Engineer: A glutamate in a loop of our target, small ribosomal subunit protein uS19 from Methanobrevibacter smithii, forms a salt bridge with the starting nanobody.

Target: MARKIFKYKGYTLEELQDMSLEEVMELFPARQRRSLKRGFLPRQQIVLDKMRKLNKEGSKDGRPVVIRTHCRDMIVLPEMVGTTFGIYNGQNFVEVTIEPEMIGCYFGEFAPTRQKVQHGDPGMGATRSSMFVPLK

Starting nanobody: QWQLVESGGGLVQAGGSLRLSCTASGFQLGYRDMAWYRQTAGNEREWVAFIQVNGNANYAKSVKGRFTISRDNAKNTVYLQMNSLKPEDTAVYYCATYISVGPLGSDFHWGQGTPVTVSS

Predicted starting complex, target first:
């Protein structure tokens, strides 16, 4: 069975990726929008610059690139879909490949600081990453 | 379950062309970076090309200018157009994508491979 085509507020992924940051942020919840309007912190800008360089140039020698970061407060942008981040959870860098359903969420949502499943976290699935959907 | 199925391999004379296809099931291929790798006996898999979600394509030096990666999201299929083939292009060709497996990390998800033989 074919999977449903992703839409965010009526826009396809391709449409979102053609938008400017200013256009995209107007689609986000108020908290995320206000945060983005204030601009990125220097530590967040480093993450963005690495991701944008990877998007433009590709990886060296075609090897998978994992962008490690402590920026749990980074908001997932449409241009990040397909990028793998290592998000720090206090002990480890949790590797997360960004999926369209993650757009508008915070990085920290995908790298829980607790190992137990208590707040609706799905169990480890056999077929797909259960972490591509935000958890409480 | 996620599956990648390659096709289009075969025997071709040097200087010839082949187009490989890789059809995905269980996920939307256009939402992920997709890659082609190849492997000769006794060697590790060698990167050939990849196409990013944004449509940008990159190639290994050995194939740049001869191979073209493309995709058709409506058919959930990625292609490798291989022109001006050389005997050294003989290999089993795999398509692949890098997947997150949550706290356990990430890994490649591979297809079964399609063999390509380029004769002199």
């Amino acid at each position: 069975m074919a999977r449903k085509i992703f839409k965010y507020k009526g826009y396809t992924l391709e449409e979102l990726q053609d938008m400017s940051l200013e256009e995209v942020m107007e689609l986000f919840p108020a908290r995320q929008r206000r945060s983005l309007k204030r601009g990125f912190l220097p530590r967040q800008q480093i993450v963005l610059d690495k991701m944008r360089k990877l998007n433009k140039e590709g990886s060296k020698d075609g090897r998978p690139v994992v962008i490690r970061t402590h920026c749990r407060d980074m908001i997932v942008l449409p241009e990040m879909v397909g990028t793998t981040f290592g998000i720090y959870n206090g002990q480890n860098f949790v590797e997360v490949t960004i999926e369209p359903e993650m757009i508008g969420c915070y990085f920290g949502e995908f790298a829980p600081t607790r190992q137990k499943v208590q707040h609706g976290d799905p169990g480890m699935g056999a077929t797909r990453s259960s972490m591509f959907v935000p958890l409480k | 379950q996620w599956q990648l199925v390659e096709s289009g391999g075969g025997l071709v004379q040097a200087g010839g062309s082949l187009r490989l296809s890789c059809t995905a099931s269980g996920f939307q291929l256009g939402y992920r970076d997709m890659a082609w790798y190849r492997q000769t006996a006794g060697n590790e898999r060698e990167w050939v090309a990849f196409i990013q979600v944004n449509g940008n394509a990159n190639y290994a030096k050995s194939v740049k200018g001869r191979f073209t990666i493309s995709r058709d999201n409506a058919k959930n299929t990625v292609y490798l157009q291989m022109n001006s083939l050389k005997p050294e292009d003989t290999a089993v060709y795999y398509c692949a994508t890098y997947i997150s497996v949550g706290p356990l990390g990430s890994d490649f998800h591979w297809g079964q491979g399609t063999p390509v033989t380029v004769s002199s």

Analyst: That structure, like every structure and outcome here, is a computed prediction with no experimental check. Numbering is sequential along each chain, not an antibody scheme. The bridge joins target E99 to binder R32 in CDR1, while CDR2 meets the helix around target N55 and CDR3 meets the strand carrying target E95.

Engineer: Suppose G26Y is introduced into the binder's CDR1. What happens to binding?

Analyst: It is predicted to weaken. The glycine grazes target R3, while the tyrosine finds no steady partner. Contacts shift elsewhere too, so the loop may depend on glycine's flexibility. The start remains the incumbent, our best design so far.

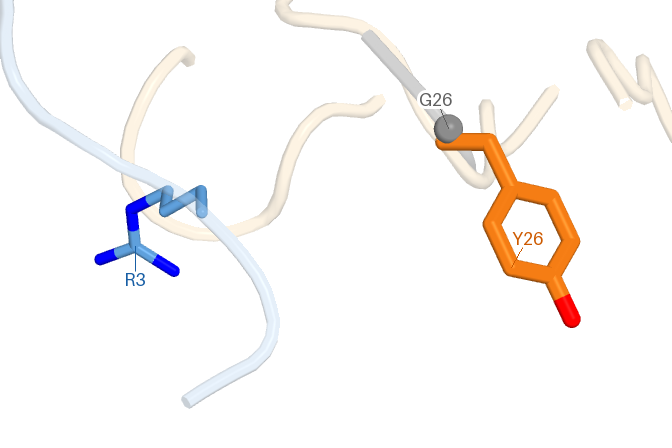
G26Y near target R3, with the old side chain gray, the new one orange and target residues blue. Here and below, any dashes link polar atoms that lie close in one sampled model; the text goes by what most predictions agree on, which may be fewer bonds.

Engineer: Does the G105F variant lose affinity for the target?

Analyst: No, predicted affinity is preserved. Glycine and phenylalanine alike only brush target E95 from this CDR3 position. The binder's N-terminus gains contacts, but its S106 loses a hydrogen bond to target E95. The incumbent stays.

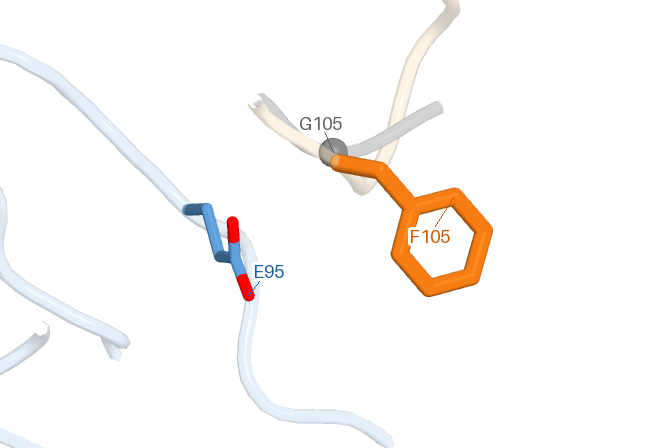
G105F beside target E95.

Engineer: What's the verdict on Q52T+S100Y?

Analyst: Unfavourable, with far weaker predicted binding. In the incumbent, Q52 in CDR2 hydrogen-bonds to the backbone of target L54 and rests against N55, while S100 in CDR3 bonds to the backbone of target T97. The variant cannot be placed reliably, and this round doesn't separate the two changes.

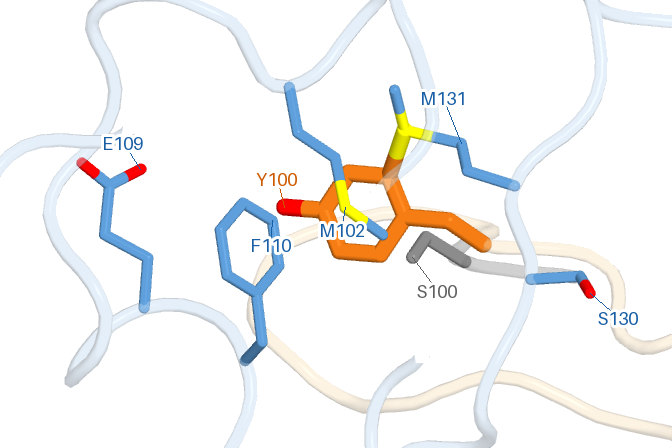
S100Y with target M102, E109, F110, S130 and M131, the old binder overlaid on the new pose.

Engineer: Does Q52N represent an improvement in binding?

Analyst: No, a large predicted regression, again without a trustworthy pose. Asparagine keeps the amide but is one carbon shorter, which suggests that glutamine's length is needed to reach the backbone of target L54.

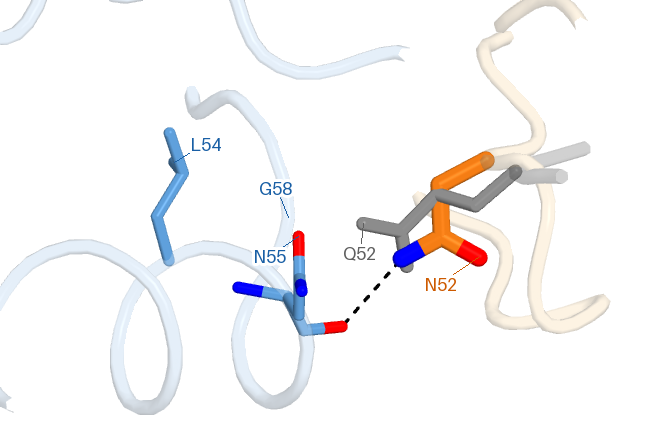
Q52N with target L54, N55 and G58.

Engineer: Suppose someone swaps in Q28D+G102P+P103A. Is that an upgrade?

Analyst: No, the prediction is more of a wash. In CDR1, D28 replaces a hydrogen bond to the backbone of target R3 with a salt bridge to that residue. In CDR3, P102 meets target T127, and A103 loses proline's faint touch on target V94. Binder R32 also nears target R128, and those like charges may offset any gain. Nothing is kept.

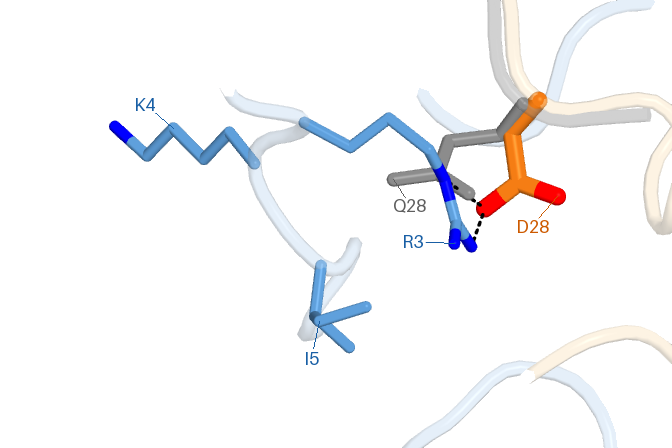
Q28D with target R3, K4 and I5.

Engineer: What would happen to binding with G105H+F108L in CDR3?

Analyst: It is expected to weaken greatly. The incumbent's F108 lies against target P64, and aromatic rings pair well with proline. Losing that ring is a plausible cause, but the variant's pose is too uncertain to tell.

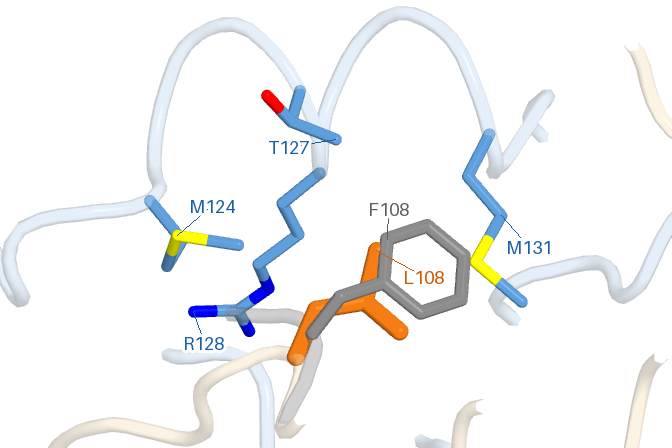
F108L with target M124, T127, R128 and M131, the old binder overlaid on the new pose.

Engineer: Does G102N+G105H lose affinity?

Analyst: No, it gains slightly in predicted affinity and becomes the incumbent. The contacts don't explain why: N102 has no steady partner, and H105 only skims target E95, as both glycines do. Since H105 is tolerated here, suspicion in the previous round leans toward F108L.

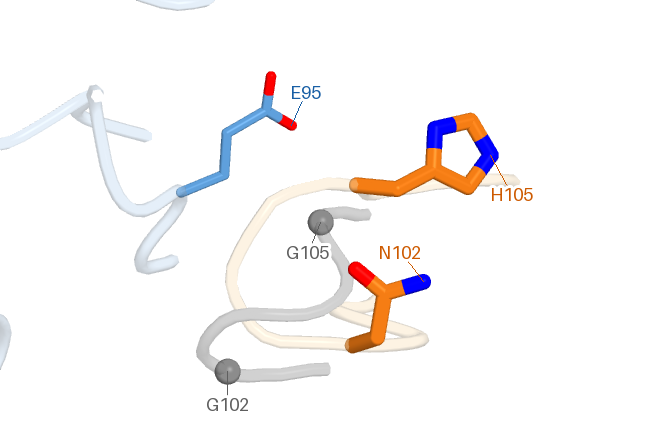
G102N+G105H near target E95, the old binder overlaid on the new pose.

Engineer: What's the verdict on S100A?

Analyst: Favourable: modelled binding improves slightly, and the change is kept. In the incumbent, serine no longer bonds to target T97 and merely grazes E95, as alanine does. Shedding a hydroxyl with no target partner may help a little.

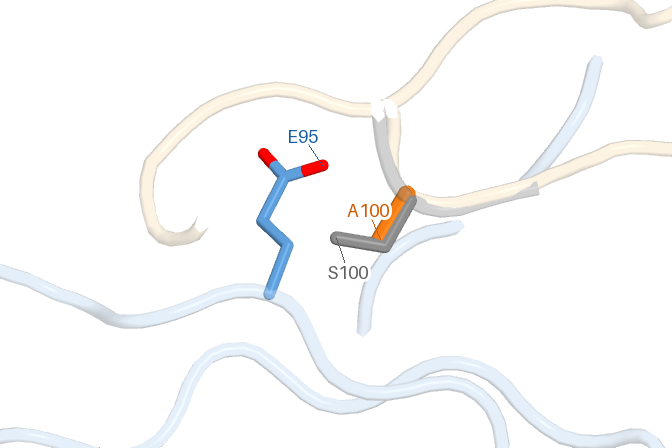
S100A beside target E95.

Engineer: Does D33N+N54L+I99V represent an improvement?

Analyst: Yes, a predicted improvement, and all three carry forward. In CDR1, aspartate hardly reaches target G82, whereas N33 sits against it and hydrogen-bonds to its backbone, perhaps because an amide can donate a hydrogen. Binder L54 gives up a bond to the backbone of target N55 and instead lies against target Q17 and N55.

In CDR3, V99 meets target V133, where isoleucine has no steady contact. Binder A100 now pairs backbones with V133 and touches target F132, and binder V101 reaches target L135. CDR3 thus engages the target's hydrophobic tail, though binder F50 loses its contacts. No single change can take the credit.

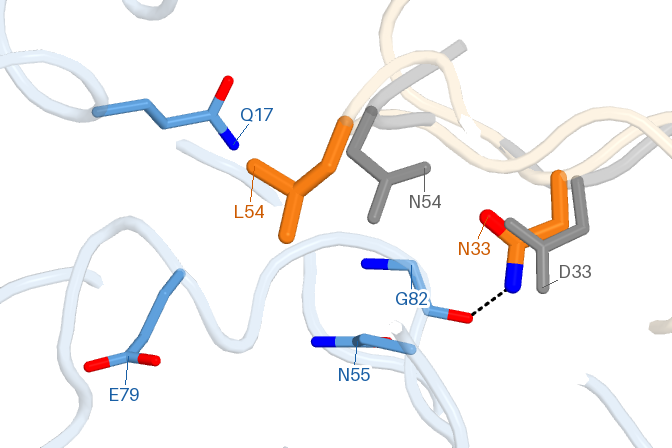
N54L and D33N with target Q17, N55, E79 and G82.

Engineer: Would swapping in N102P be an upgrade?

Analyst: No, computed binding is about level, so the incumbent stays. Asparagine brushes target F132, while proline settles against target V94 and V96. The pose shifts, though, and binder W2, N33 and V53 lose packing, which may cancel the benefit.

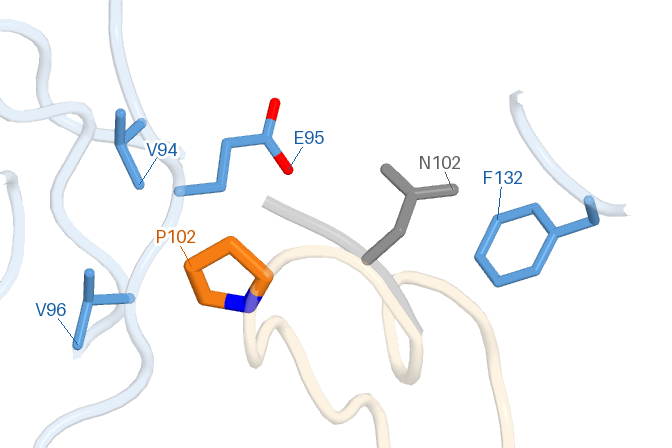
N102P with target V94, E95, V96 and F132.

Engineer: Suppose P103D+L104R goes into CDR3. What happens to binding?

Analyst: The prediction is that it weakens. D103 keeps proline's backbone bond to target E95 but leans on V94 instead of F132. R104 contacts target N92, as leucine does. Charged side chains may suit this partly hydrophobic patch poorly, and packing against target V81, G82 and V133 is also reduced.

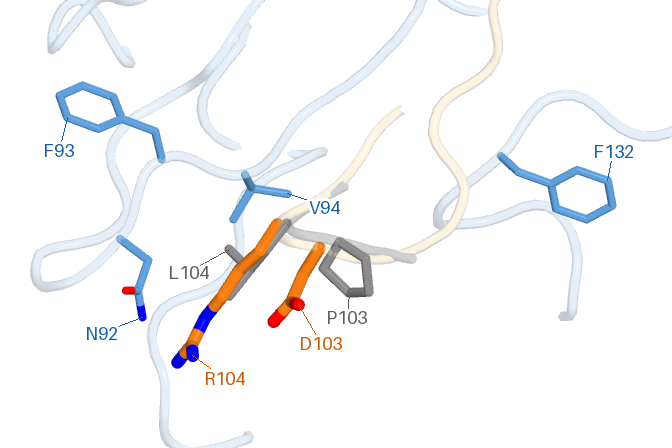
P103D+L104R with target N92, F93, V94 and F132.

Engineer: Does the V99I+A100S+P103D variant lose affinity?

Analyst: Yes, much of its predicted affinity is lost. Binder residue 99 moves from target V133 to M131, and S100 bonds to target S129 and S130 in place of alanine's backbone pairing with V133. D103 leaves target E95 and F132 for the stretch around M124 and a salt bridge with R128. These new contacts apparently cannot replace the hold on the hydrophobic tail.

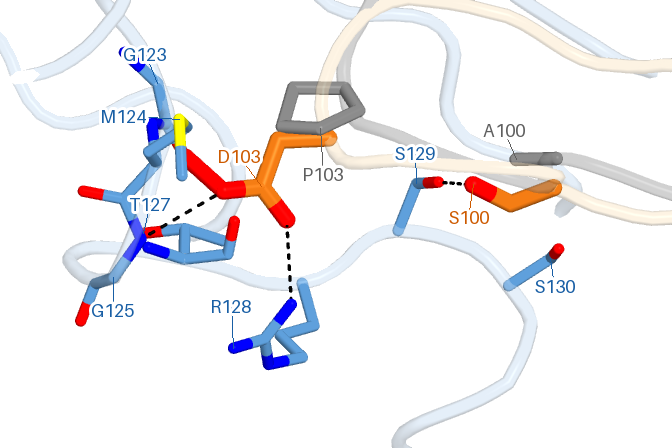
P103D and A100S with target M124, G125, R128, S129 and S130.

Engineer: What's the verdict on R32Y?

Analyst: Neutral, with predicted binding essentially unchanged. Tyrosine trades the salt bridge to target E99 for a hydrogen bond and lies against T97 and E99, so the charge seems dispensable. Elsewhere, bonds to target R3 appear while some packing on the tail disappears. The incumbent keeps R32.

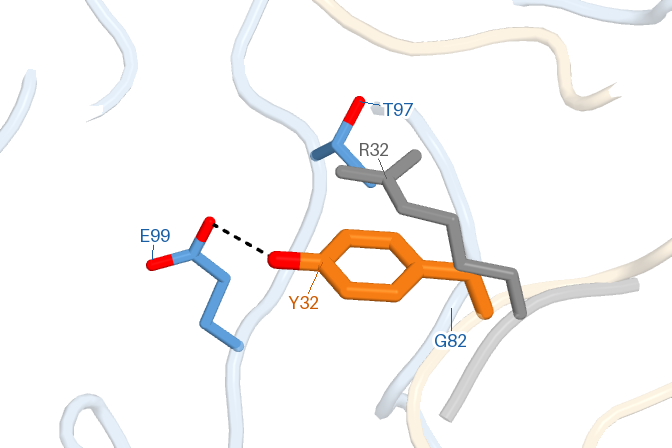
R32Y with target G82, T97 and E99.

Engineer: Is Q52D+L54G+N102P an improvement in binding?

Analyst: No, a large computed regression. D52 loses glutamine's bond to the target helix, and G54 has no side chain to lay against target Q17 and N55. P102 again finds target V94 and V96, but the pose shifts and framework W47 leaves target D61 and G62. N102P alone is neutral, so the CDR2 changes are the likelier cause.

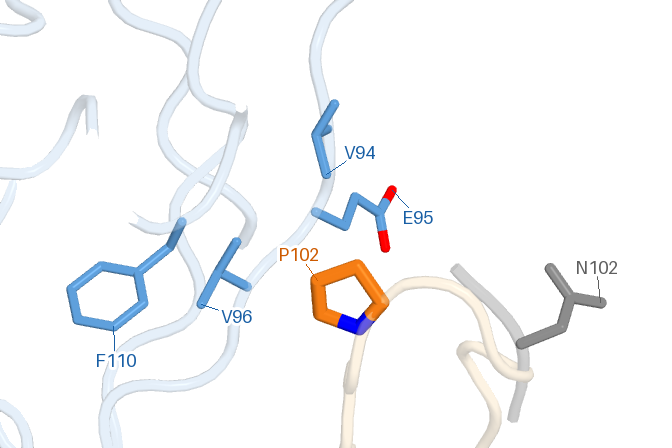
N102P with target V94, E95, V96 and F110, the old binder overlaid on the new pose.

Engineer: Suppose someone swaps in Q28D+V53L+N102G. Is that an upgrade?

Analyst: No, a steep predicted downgrade. D28 turns a glancing contact with target R3 into a salt bridge, L53 meets target V81 as valine does, and residue 102 drifts from target F132 toward E95. Binder N33 and A100 lose their packing on target G82 and F132. The larger leucine may disturb the fit, but no variant isolates it.

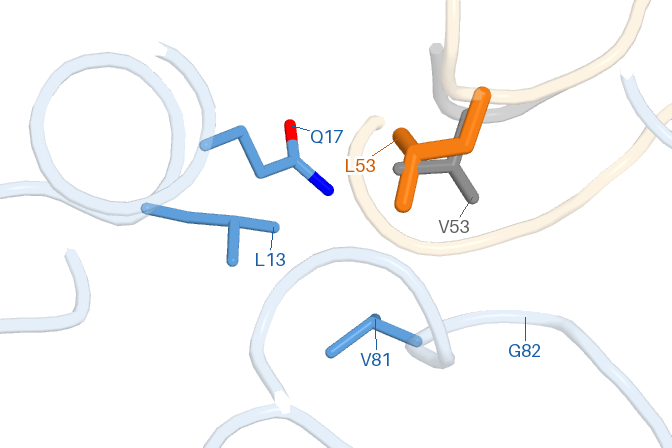
V53L with target L13, Q17, V81 and G82.

Engineer: Which design ranks best overall?

Analyst: The incumbent, carrying D33N+N54L+I99V+S100A+G102N+G105H. It is predicted to bind far better than the start, with a confidently modelled interface.

Final nanobody: QWQLVESGGGLVQAGGSLRLSCTASGFQLGYRNMAWYRQTAGNEREWVAFIQVLGNANYAKSVKGRFTISRDNAKNTVYLQMNSLKPEDTAVYYCATYVAVNPLHSDFHWGQGTPVTVSS

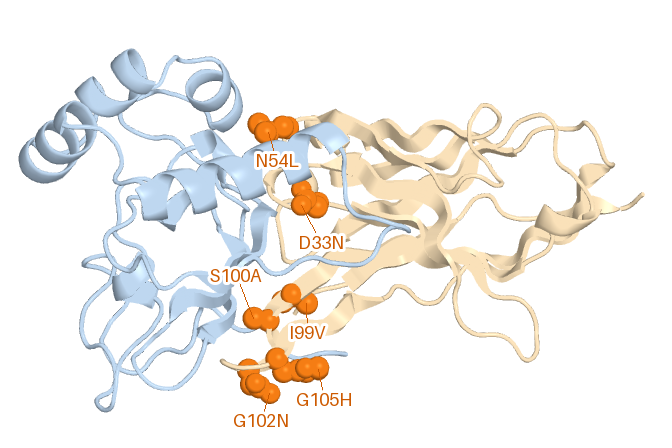
The final complex, with the target pale blue, the binder pale orange and side chains that differ from the start as orange spheres.

Engineer: What does this target want from a binder?

Analyst: In CDR2, the predictions favour glutamine at 52 to reach the helix backbone, with V53 and L54 providing nonpolar packing. In CDR1, they favour a set with glycine at 26, a neutral amide at 33 facing target G82, and arginine or tyrosine at 32 facing target E99. Binder aromatics Y31, W47, Y98 and F108 also carry the interface, though none is varied alone.

In CDR3, they favour compact nonpolar residues, V99, A100, V101 and P103, along target F132, V133 and L135, with backbone bonds to V133 and E95. They argue against shortening binder residue 52 or putting tyrosine at 26 and, less certainly because the changes come in groups, against charges at 103 and 104 or leucine at 53 or 108. A new salt bridge is no assurance of better predicted binding, especially when packing is lost elsewhere.